The target is a MoaD/ThiS family protein from Thermoprotei.

Target sequence: MLSSTARRKSLIEILVLPDRVKHKINTDKIKVKELVERIKGDLESLAILVNGKLVEDPDSTIEKRDKVVVIRQATGGI

Starting nanobody, numbered sequentially rather than by an antibody scheme: QVQLQESGGGLVQPGGSLRLSCAASGTISKDADLGWYRQAPGKERELVASISGDDFTAYAESVEGRFTISRDNVKNTLYLQMNSLKPEDTAMYYCRDNDRGSWGQGTQVTVSS

Computed backbone of the complex, before any changes:
């Protein structure tokens, strides 16, 4: 029996704006480049905030308990 | 061509539950990006939840914690379990194969006190 009476989030949660969609990825950690691929974006069109700080390195690691917000940016604006 | 058929909608009181089903007429890949969308009168169709493979789900923040998306790859069926329903959940609910762009016909969910 693997049972534990106390459970913590085992998922990485990412809030994507402006649509306010929360993504849940069943893993302990993920690289920024993999996150970008999974949400079908590209790094040039996203602003990725981890714990309130902008992250630009595609090899940076996001872990469970990190507060992740991704902002989709309108490229070109026309 | 895969055709999609939703069912399970209806009238329910606030706080109630419904389970929506979306049956596919053909085999859907286990990695397919499948989703539930909803459209209330006068509003744009919005994503409610999606699932891709075993390890990636997404939820509109307004339903997170109340709705659960799942799928049965043997039955080629996508599900949406909707708990703690609120009047603002009232909408036509559509299933979609996001890879193919295929839509179902929709099933109405009405939450009324």
């Amino acid at each position: 029996m693997l049972s534990s009476t106390a459970r913590r989030k085992s998922l990485i949660e990412i809030l994507v704006l402006p649509d306010r969609v929360k993504h849940k990825i069943n893993t302990d950690k993920i690289k920024v480049k993999e996150l970008v691929e999974r949400i079908k974006g590209d790094l040039e069109s996203l602003a990725i905030l981890v714990n309130g700080k902008l992250v630009e390195d595609p090899d940076s690691t996001i872990e469970k308990r990190d507060k992740v917000v991704v902002i989709r940016q309108a490229t070109g604006g026309i | 061509q895969v055709q999609l058929q939703e069912s399970g909608g209806g009238l329910v009181q606030p706080g109630g539950s419904l389970r929506l089903s979306c049956a596919a007429s053909g085999t859907i890949s286990k990695d397919a990006d499948l989703g539930w969308y909803r459209q209330a009168p006068g509003k744009e169709r919005e994503l409610v939840a999606s699932i891709s493979g075993d390890d990636f789900t997404a939820y509109a923040e307004s339903v997170e914690g109340r709705f659960t998306i799942s799928r049965d790859n043997v039955k080629n069926t996508l599900y949406l379990q909707m708990n703690s329903l609120k009047p603002e959940d009232t909408a036509m609910y559509y299933c979609r194969d996001n890879d193919r762009g295929s839509w179902g016909q929709g099933t109405q969910v009405t939450v009324s006190s």

Every structure and binding outcome here is a prediction from a modeled interface, and none has been measured.

Round 1 makes D55N and F56V in the binder's CDR2. D55 forms a backbone hydrogen bond with target N26 and a salt bridge with target R38, while F56 rests against target H23, I25 and R38. Following these mutations, the complex shows severely impaired predicted binding, and the starting design remains the incumbent. The variant cannot be placed reliably, so the loss of charge cannot be weighed against the loss of the ring.

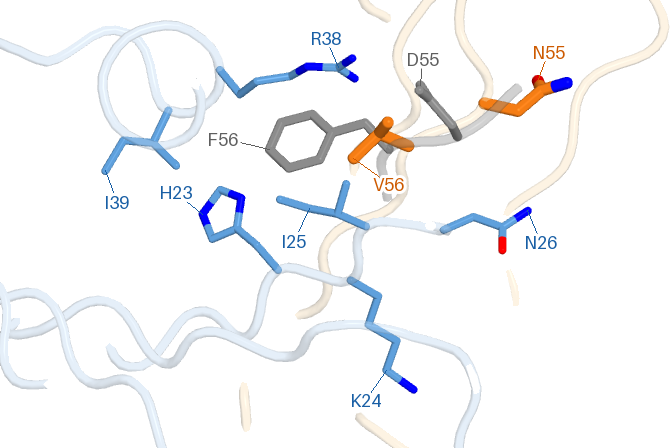
F56V and D55N are laid onto the earlier pose near target H23, I25, N26 and R38, with old side chains gray, new ones orange and target residues blue. Throughout, dashed lines are the polar contacts of just the one model drawn; the text goes by what most predictions agree on, which may be fewer bonds.

Round 2 pairs D33Y in CDR1 with D55Q. The two aspartates form salt bridges with target K40 and R38, respectively. The mutations leave the nanobody a far weaker predicted binder and are dropped. No dependable pose emerges, though removing both acids from a basic patch is a plausible cause.

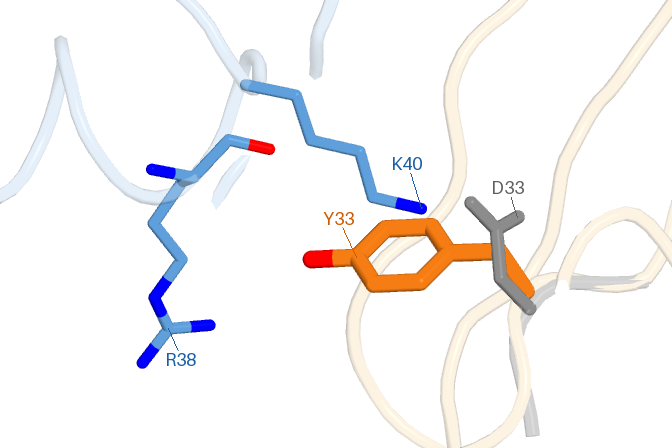
D33Y is overlaid on the earlier pose beside target R38 and K40.

Round 3 tries F56N alone, replacing the ring that lies against target H23, I25 and R38. The binder bearing F56N is predicted to outperform the incumbent and takes its place. N56 keeps the I25 contact and hydrogen-bonds to the backbone of target N26. Binder D54 and D55 also make new bonds to N26, replacing the backbone-to-backbone bond from D55. Polar contacts apparently more than repay the lost ring.

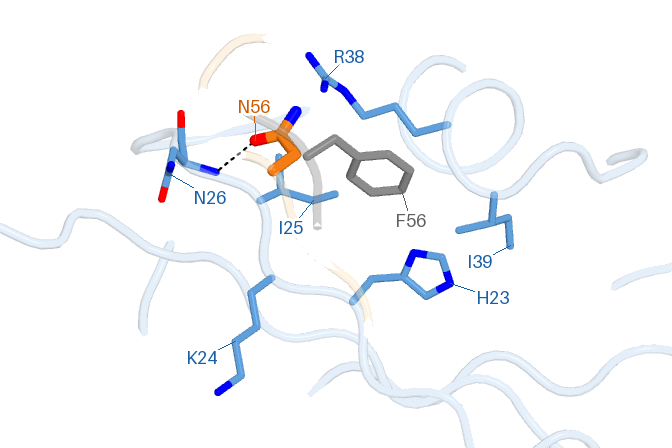
F56N is shown with target H23, I25, N26 and R38.

Round 4 combines A32N, N56Y and T57W. Binder A32 has no lasting contact, N56 meets target I25 and N26, and T57 pairs its backbone with target K24. Following these mutations, predicted binding is enhanced, and all three enter the incumbent. Y56 lies against H23, I25 and R38, and hydrogen-bonds to H23 and the R38 backbone. W57 keeps the backbone pairing and adds packing against K24 and N26, while N32 stays uninvolved. D55 shows its original N26 and R38 contacts, and the previous round's new bonds from D54 and D55 disappear. Tyrosine offers both a ring and a polar tip, and tryptophan a broad surface, but the credit cannot be divided.

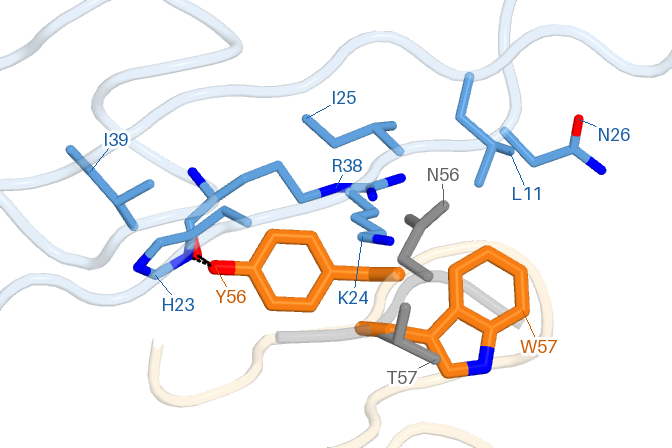
N56Y and T57W are shown with target H23, K24, I25, N26 and R38.

Round 5 makes D55S and Y56L, changing the acid paired with target R38 and the tyrosine spanning target H23, I25 and R38. The variant behaves as a badly compromised binder in the model and is discarded. S55 keeps the backbone bond to N26 without the salt bridge, and L56 reaches only I25. Losing the hold on H23 and R38 probably explains the drop.

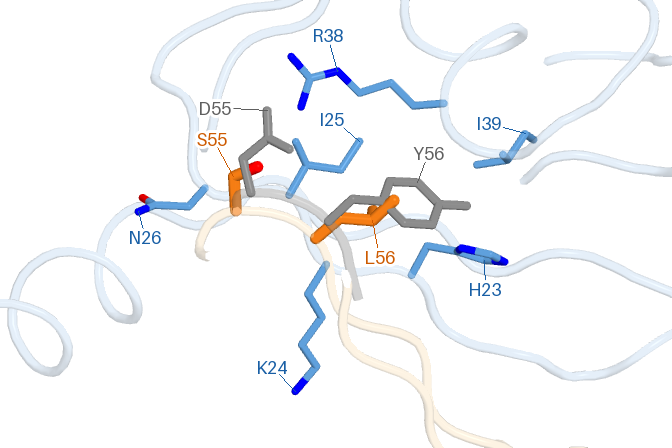
Y56L and D55S are shown with target H23, I25, N26 and R38.

Round 6 joins Y56P to D99N in CDR3. Y56 bonds to target H23 and R38, and in the incumbent D99 forms a salt bridge with target K40. Checked in silico, the pair looks like a major downgrade and is not kept. The model settles on no clear pose. Proline could distort CDR2, and asparagine removes a charge, so either may contribute.

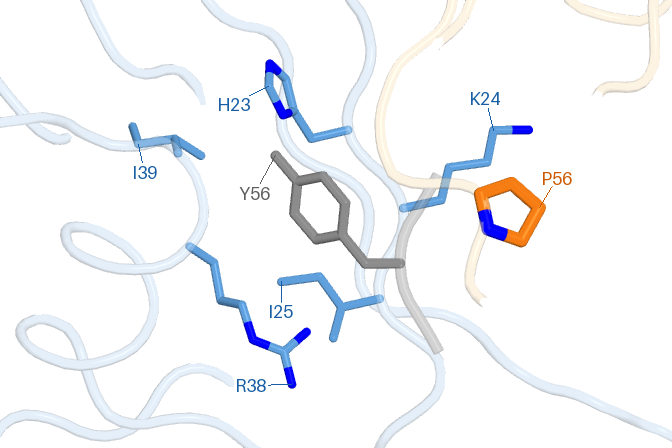
Y56P is overlaid on the earlier pose near target H23, I25 and R38.

Round 7 tries K30R at a CDR1 position with no persistent target contact. Following K30R, the complex shows essentially unchanged predicted binding, and the incumbent stands. R30 also stays clear of the target, as suits a conservative swap outside the interface.

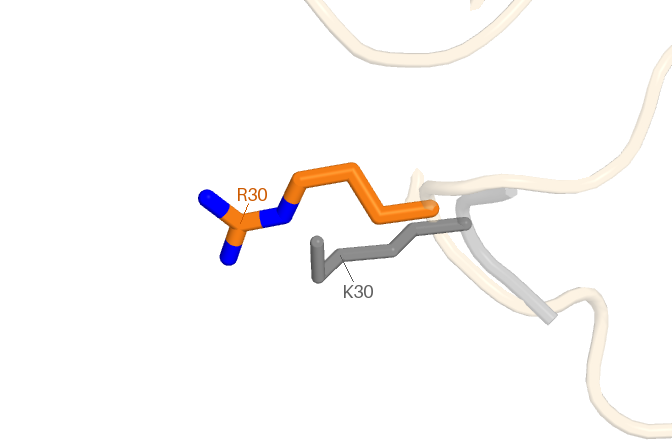
K30R is shown with no target residue close enough to draw.

Round 8 makes D55E and Y59L. D55 engages target N26 and R38, and Y59, also in CDR2, pairs its backbone with target K22. The mutations leave the nanobody a weaker predicted binder and are set aside. Both backbone bonds survive, with E55 leaning on N26 and L59 on K24. However, E55 misses the R38 salt bridge, and binder E64 no longer rests against K24. The new side chains may simply fit less well.

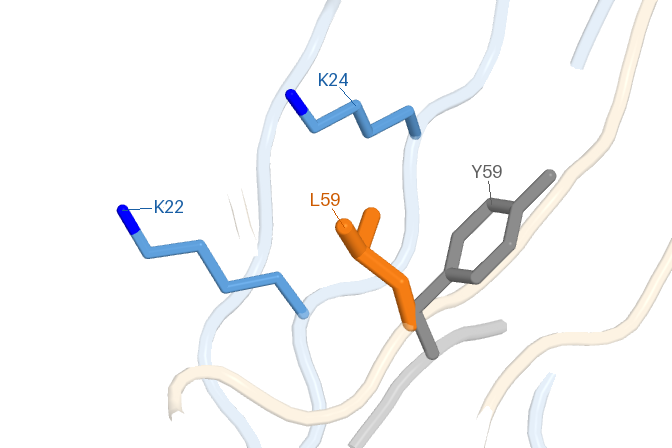
Y59L is shown with target K22 and K24.

Round 9 combines D55E, Y56Q and A58L. The old residues sit side by side, with D55 at target N26 and R38, Y56 across H23, I25 and R38, and A58 against H23. The binder bearing them is predicted to fall far below the incumbent, which stays. Its placement is uncertain, so crowding of H23 by leucine is only one possible cause.

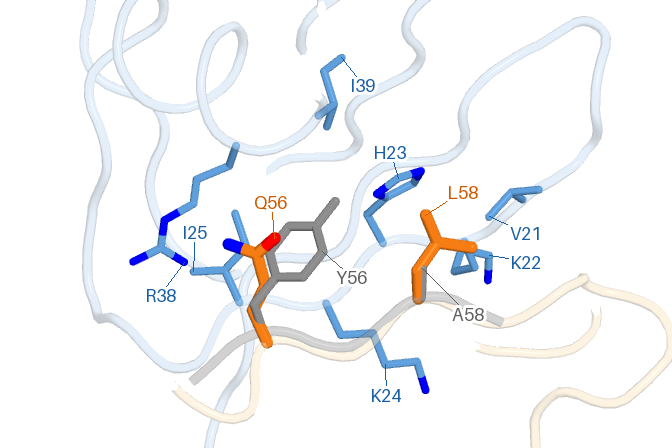
Y56Q and A58L are overlaid on the earlier pose near target H23, I25 and R38.

Round 10 tries S52P, at a CDR2 serine that does not steadily touch the target. Following S52P, predicted binding is about unaltered, and the mutation is not adopted. P52 makes no contact either, but binder D55 trades its R38 salt bridge for packing against target N26. That salt bridge therefore seems dispensable here.

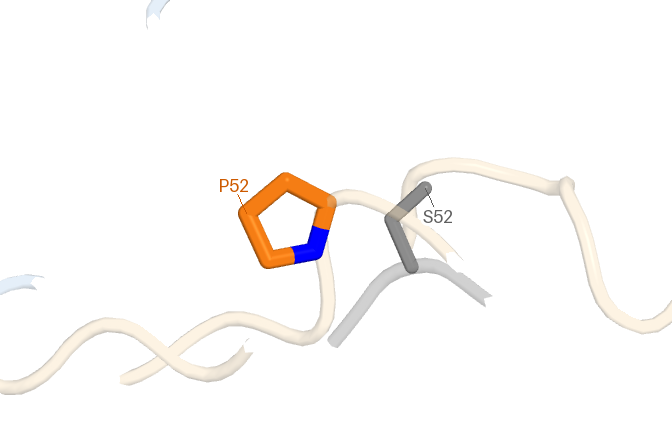
S52P is shown with no target residue within drawing range.

Round 11 makes G53S and A58T in CDR2 and R100L in CDR3. Of the old residues, only A58 has a stable contact, with target H23. The variant behaves as a compromised binder in the model and is dropped. T58 still meets H23, and S53 and L100 make no regular contact, but binder D33 loses its salt bridge with target K40. The harm may be indirect, and its source is unresolved.

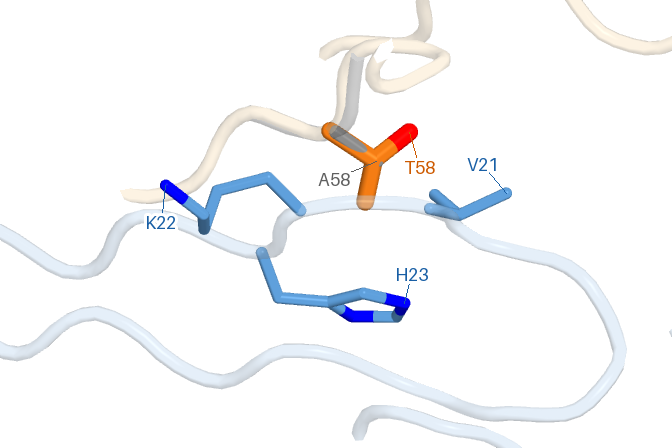
A58T is shown with target V21, K22 and H23.

Round 12 isolates G53S, at the glycine that has no lasting target contact. Checked in silico, it looks like a downgrade, so glycine stays. S53 only grazes target R38. Binder D55 makes further contact with target N26 but loses its salt bridge, and Y56 loses its bond to the R38 backbone. Glycine may permit a loop shape that positions Y56 well, and G53S could account for the previous round's decline.

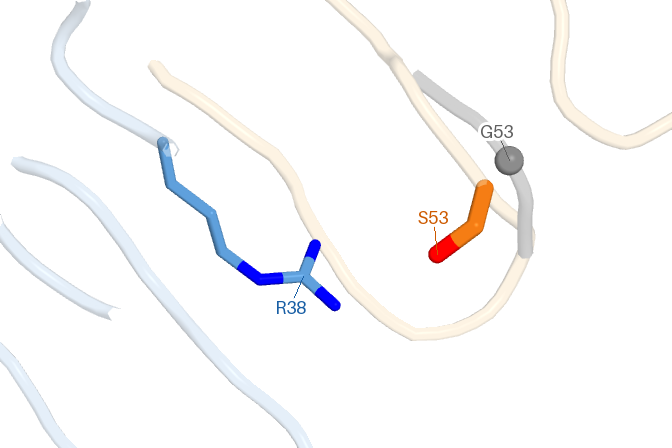
G53S is shown beside target R38.

Round 13 pairs Y56D with Y59F. Y56 spans target H23, I25 and R38, and Y59 bonds through its backbone to target K22. Following these mutations, the complex shows greatly impaired predicted binding, and the incumbent holds. F59 preserves the backbone bond. D56 touches I25 and takes over the R38 salt bridge from D55, but abandons H23, while binder W57 slips off target N26. A relocated charge pair seems a poor substitute for the tyrosine's contacts.

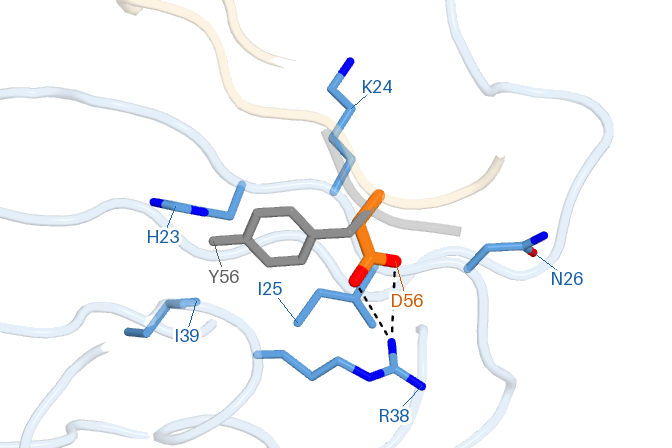
Y56D is shown with target H23, I25, N26 and R38.

Round 14 makes Y56L and Y59K, again replacing the tyrosines at target H23, I25 and R38 and at target K22. The mutations leave the nanobody a much weaker predicted binder and are discarded. L56 touches the same residues as tyrosine but forms no hydrogen bonds. K59 keeps the backbone pairing, while binder E64 loses its packing with target K24. Both the missing bonds and a positive charge near the target's lysines could hurt.

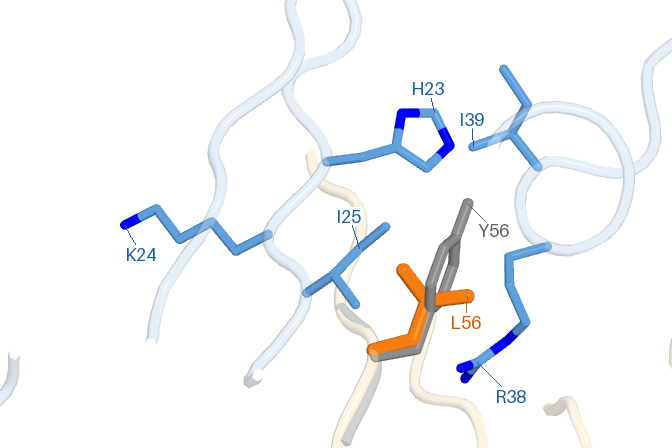
Y56L is shown with target H23, I25 and R38.

Round 15 tries Y56T alone, replacing the ring and hydroxyl that engage target H23, I25 and R38. The binder bearing Y56T is predicted to underperform the incumbent and is not kept. T56 hydrogen-bonds to R38 but loses H23 and I25. Polarity alone is evidently not enough, and threonine is probably too short to span the site.

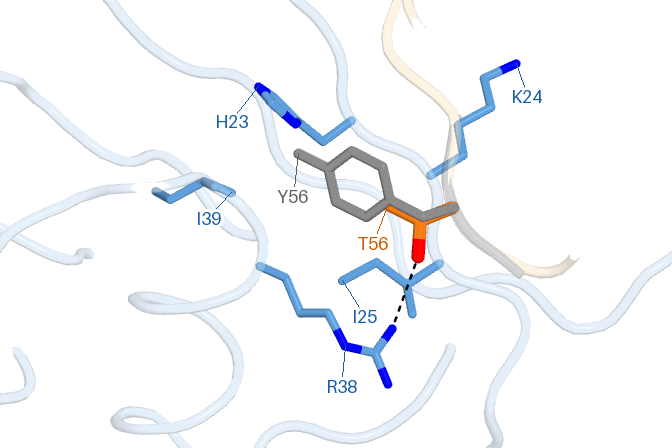
Y56T is shown near target H23, I25 and R38.

Round 16 combines Y56F with W57V. Y56 hydrogen-bonds to target H23 and R38, and W57 covers target K24 and N26. Following these mutations, predicted binding is sharply reduced, and the incumbent stays. F56 keeps the ring's packing without the hydrogen bonds. V57 retains its backbone bond and side-chain contact with K24 but no longer covers N26. The hydroxyl, the large indole or both probably matter.

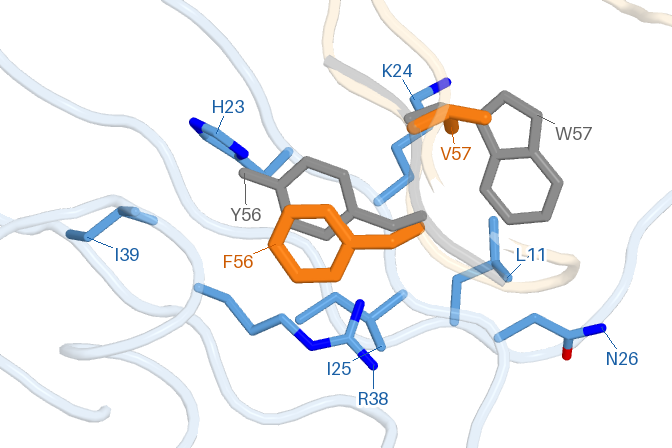
Y56F and W57V are shown with target H23, K24, I25, N26 and R38.

Round 17 makes Y56L and A58W, at two residues that both contact target H23. The variant behaves as a severely compromised binder in the model and is dropped. No trustworthy pose is found. Tryptophan may be too bulky here, but the other Y56L variants also fare badly without it.

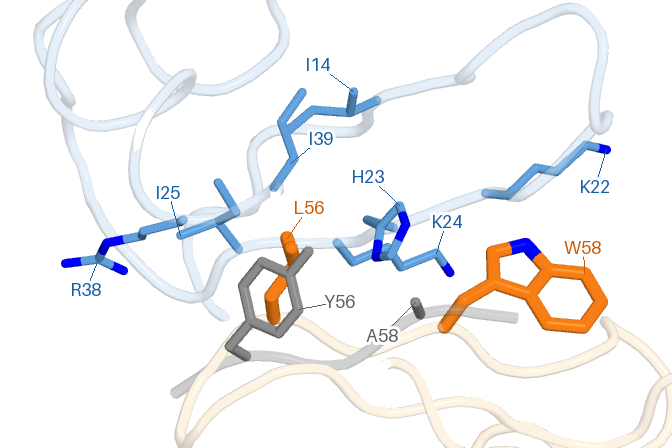
Y56L and A58W are shown near target K22, H23, I25 and R38.

Round 18 combines D55E, Y56V and Y59G, whose old residues reach along the target from N26 and R38, past H23, to K22. Checked in silico, the set looks like a steep downgrade and is not adopted. Without a reliable pose, contacts cannot explain the result, though glycine generally favors a strand less than tyrosine does.

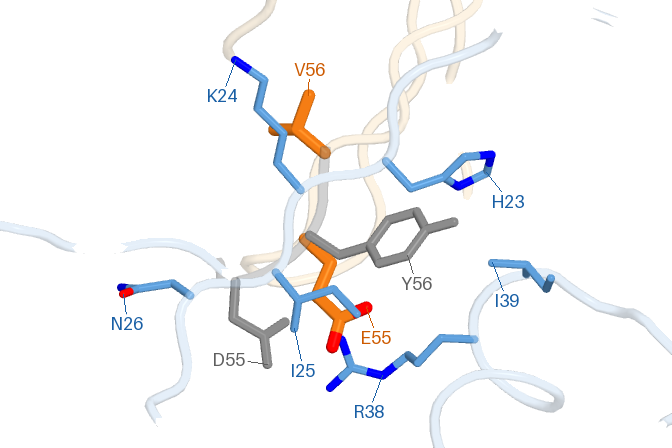
Y56V and D55E are overlaid on the earlier pose near target H23, I25, N26 and R38.

Round 19 pairs S52P with A58T. Binder S52 has no stable target contact, and A58 rests against target H23. Following these mutations, the complex shows improved predicted binding, and the variant becomes the incumbent. P52 remains out of contact, T58 stays against H23, and D55 again exchanges its R38 salt bridge for packing against N26. Since S52P alone makes little difference, the gain likely comes from A58T, by itself or together with the proline. Threonine's branched side chain suits a strand and may fit H23 more snugly, although the contacts do not show why it helps.

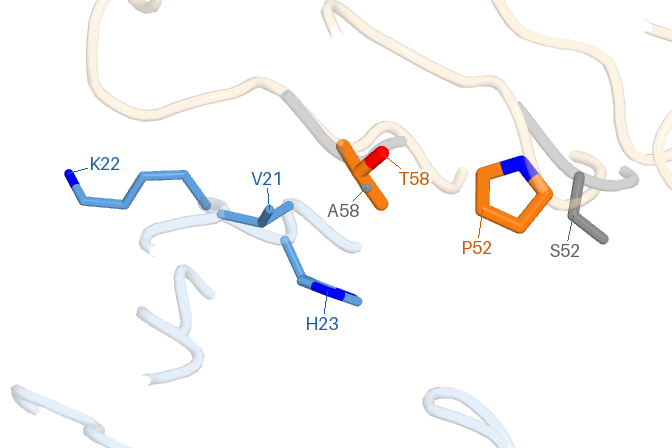
A58T and S52P are shown with target V21, K22 and H23.

The best design overall carries A32N, S52P, F56Y, T57W and A58T. It is predicted to bind far better than the starting nanobody, with a confidently modeled interface.

Final sequence: QVQLQESGGGLVQPGGSLRLSCAASGTISKDNDLGWYRQAPGKERELVASIPGDDYWTYAESVEGRFTISRDNVKNTLYLQMNSLKPEDTAMYYCRDNDRGSWGQGTQVTVSS

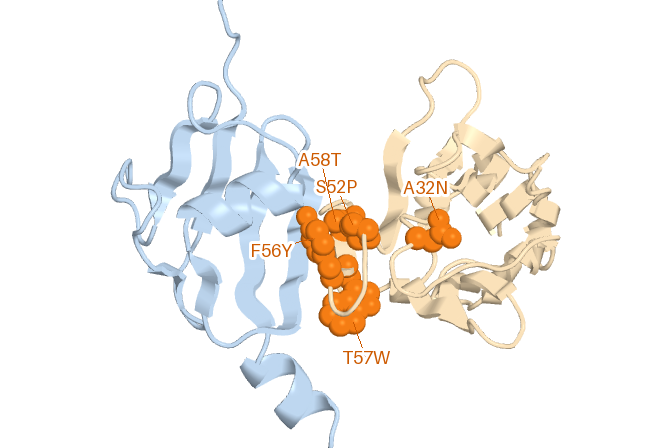
The final complex has the target in pale blue, the binder in pale orange and the side chains that differ from the start as orange spheres.

The predictions favor a binder that runs along the target's strand from R20 to N26, with backbone hydrogen bonds from binder positions 55, 57, 59 and 61. Position 56 does best as tyrosine, whose ring covers target H23, I25 and R38 while it hydrogen-bonds to H23 and the R38 backbone. Beside it, the favored combination has a broad tryptophan at 57 over target K24 and N26, a compact threonine at 58 against H23, and tyrosine at 59 against K24.

Acidic binder residues complement the basic surface, with D33 meeting target K40, E61 meeting R20, and E64 meeting K22 and K24 despite the nearby target E13. Binder L47 adds a nonpolar contact with target V21. These framework residues are never varied, so their value is inferred from the structure. Aspartate is the safest choice at 55 even without its R38 salt bridge, although its replacements are only tested alongside other mutations.

The predictions argue against replacing binder G53 with serine, or Y56 with a short or purely hydrophobic side chain. Bulky residues at 58, substitutions at 59 and removal of the acids facing target K40 also call for caution, though that evidence comes only from combined mutations.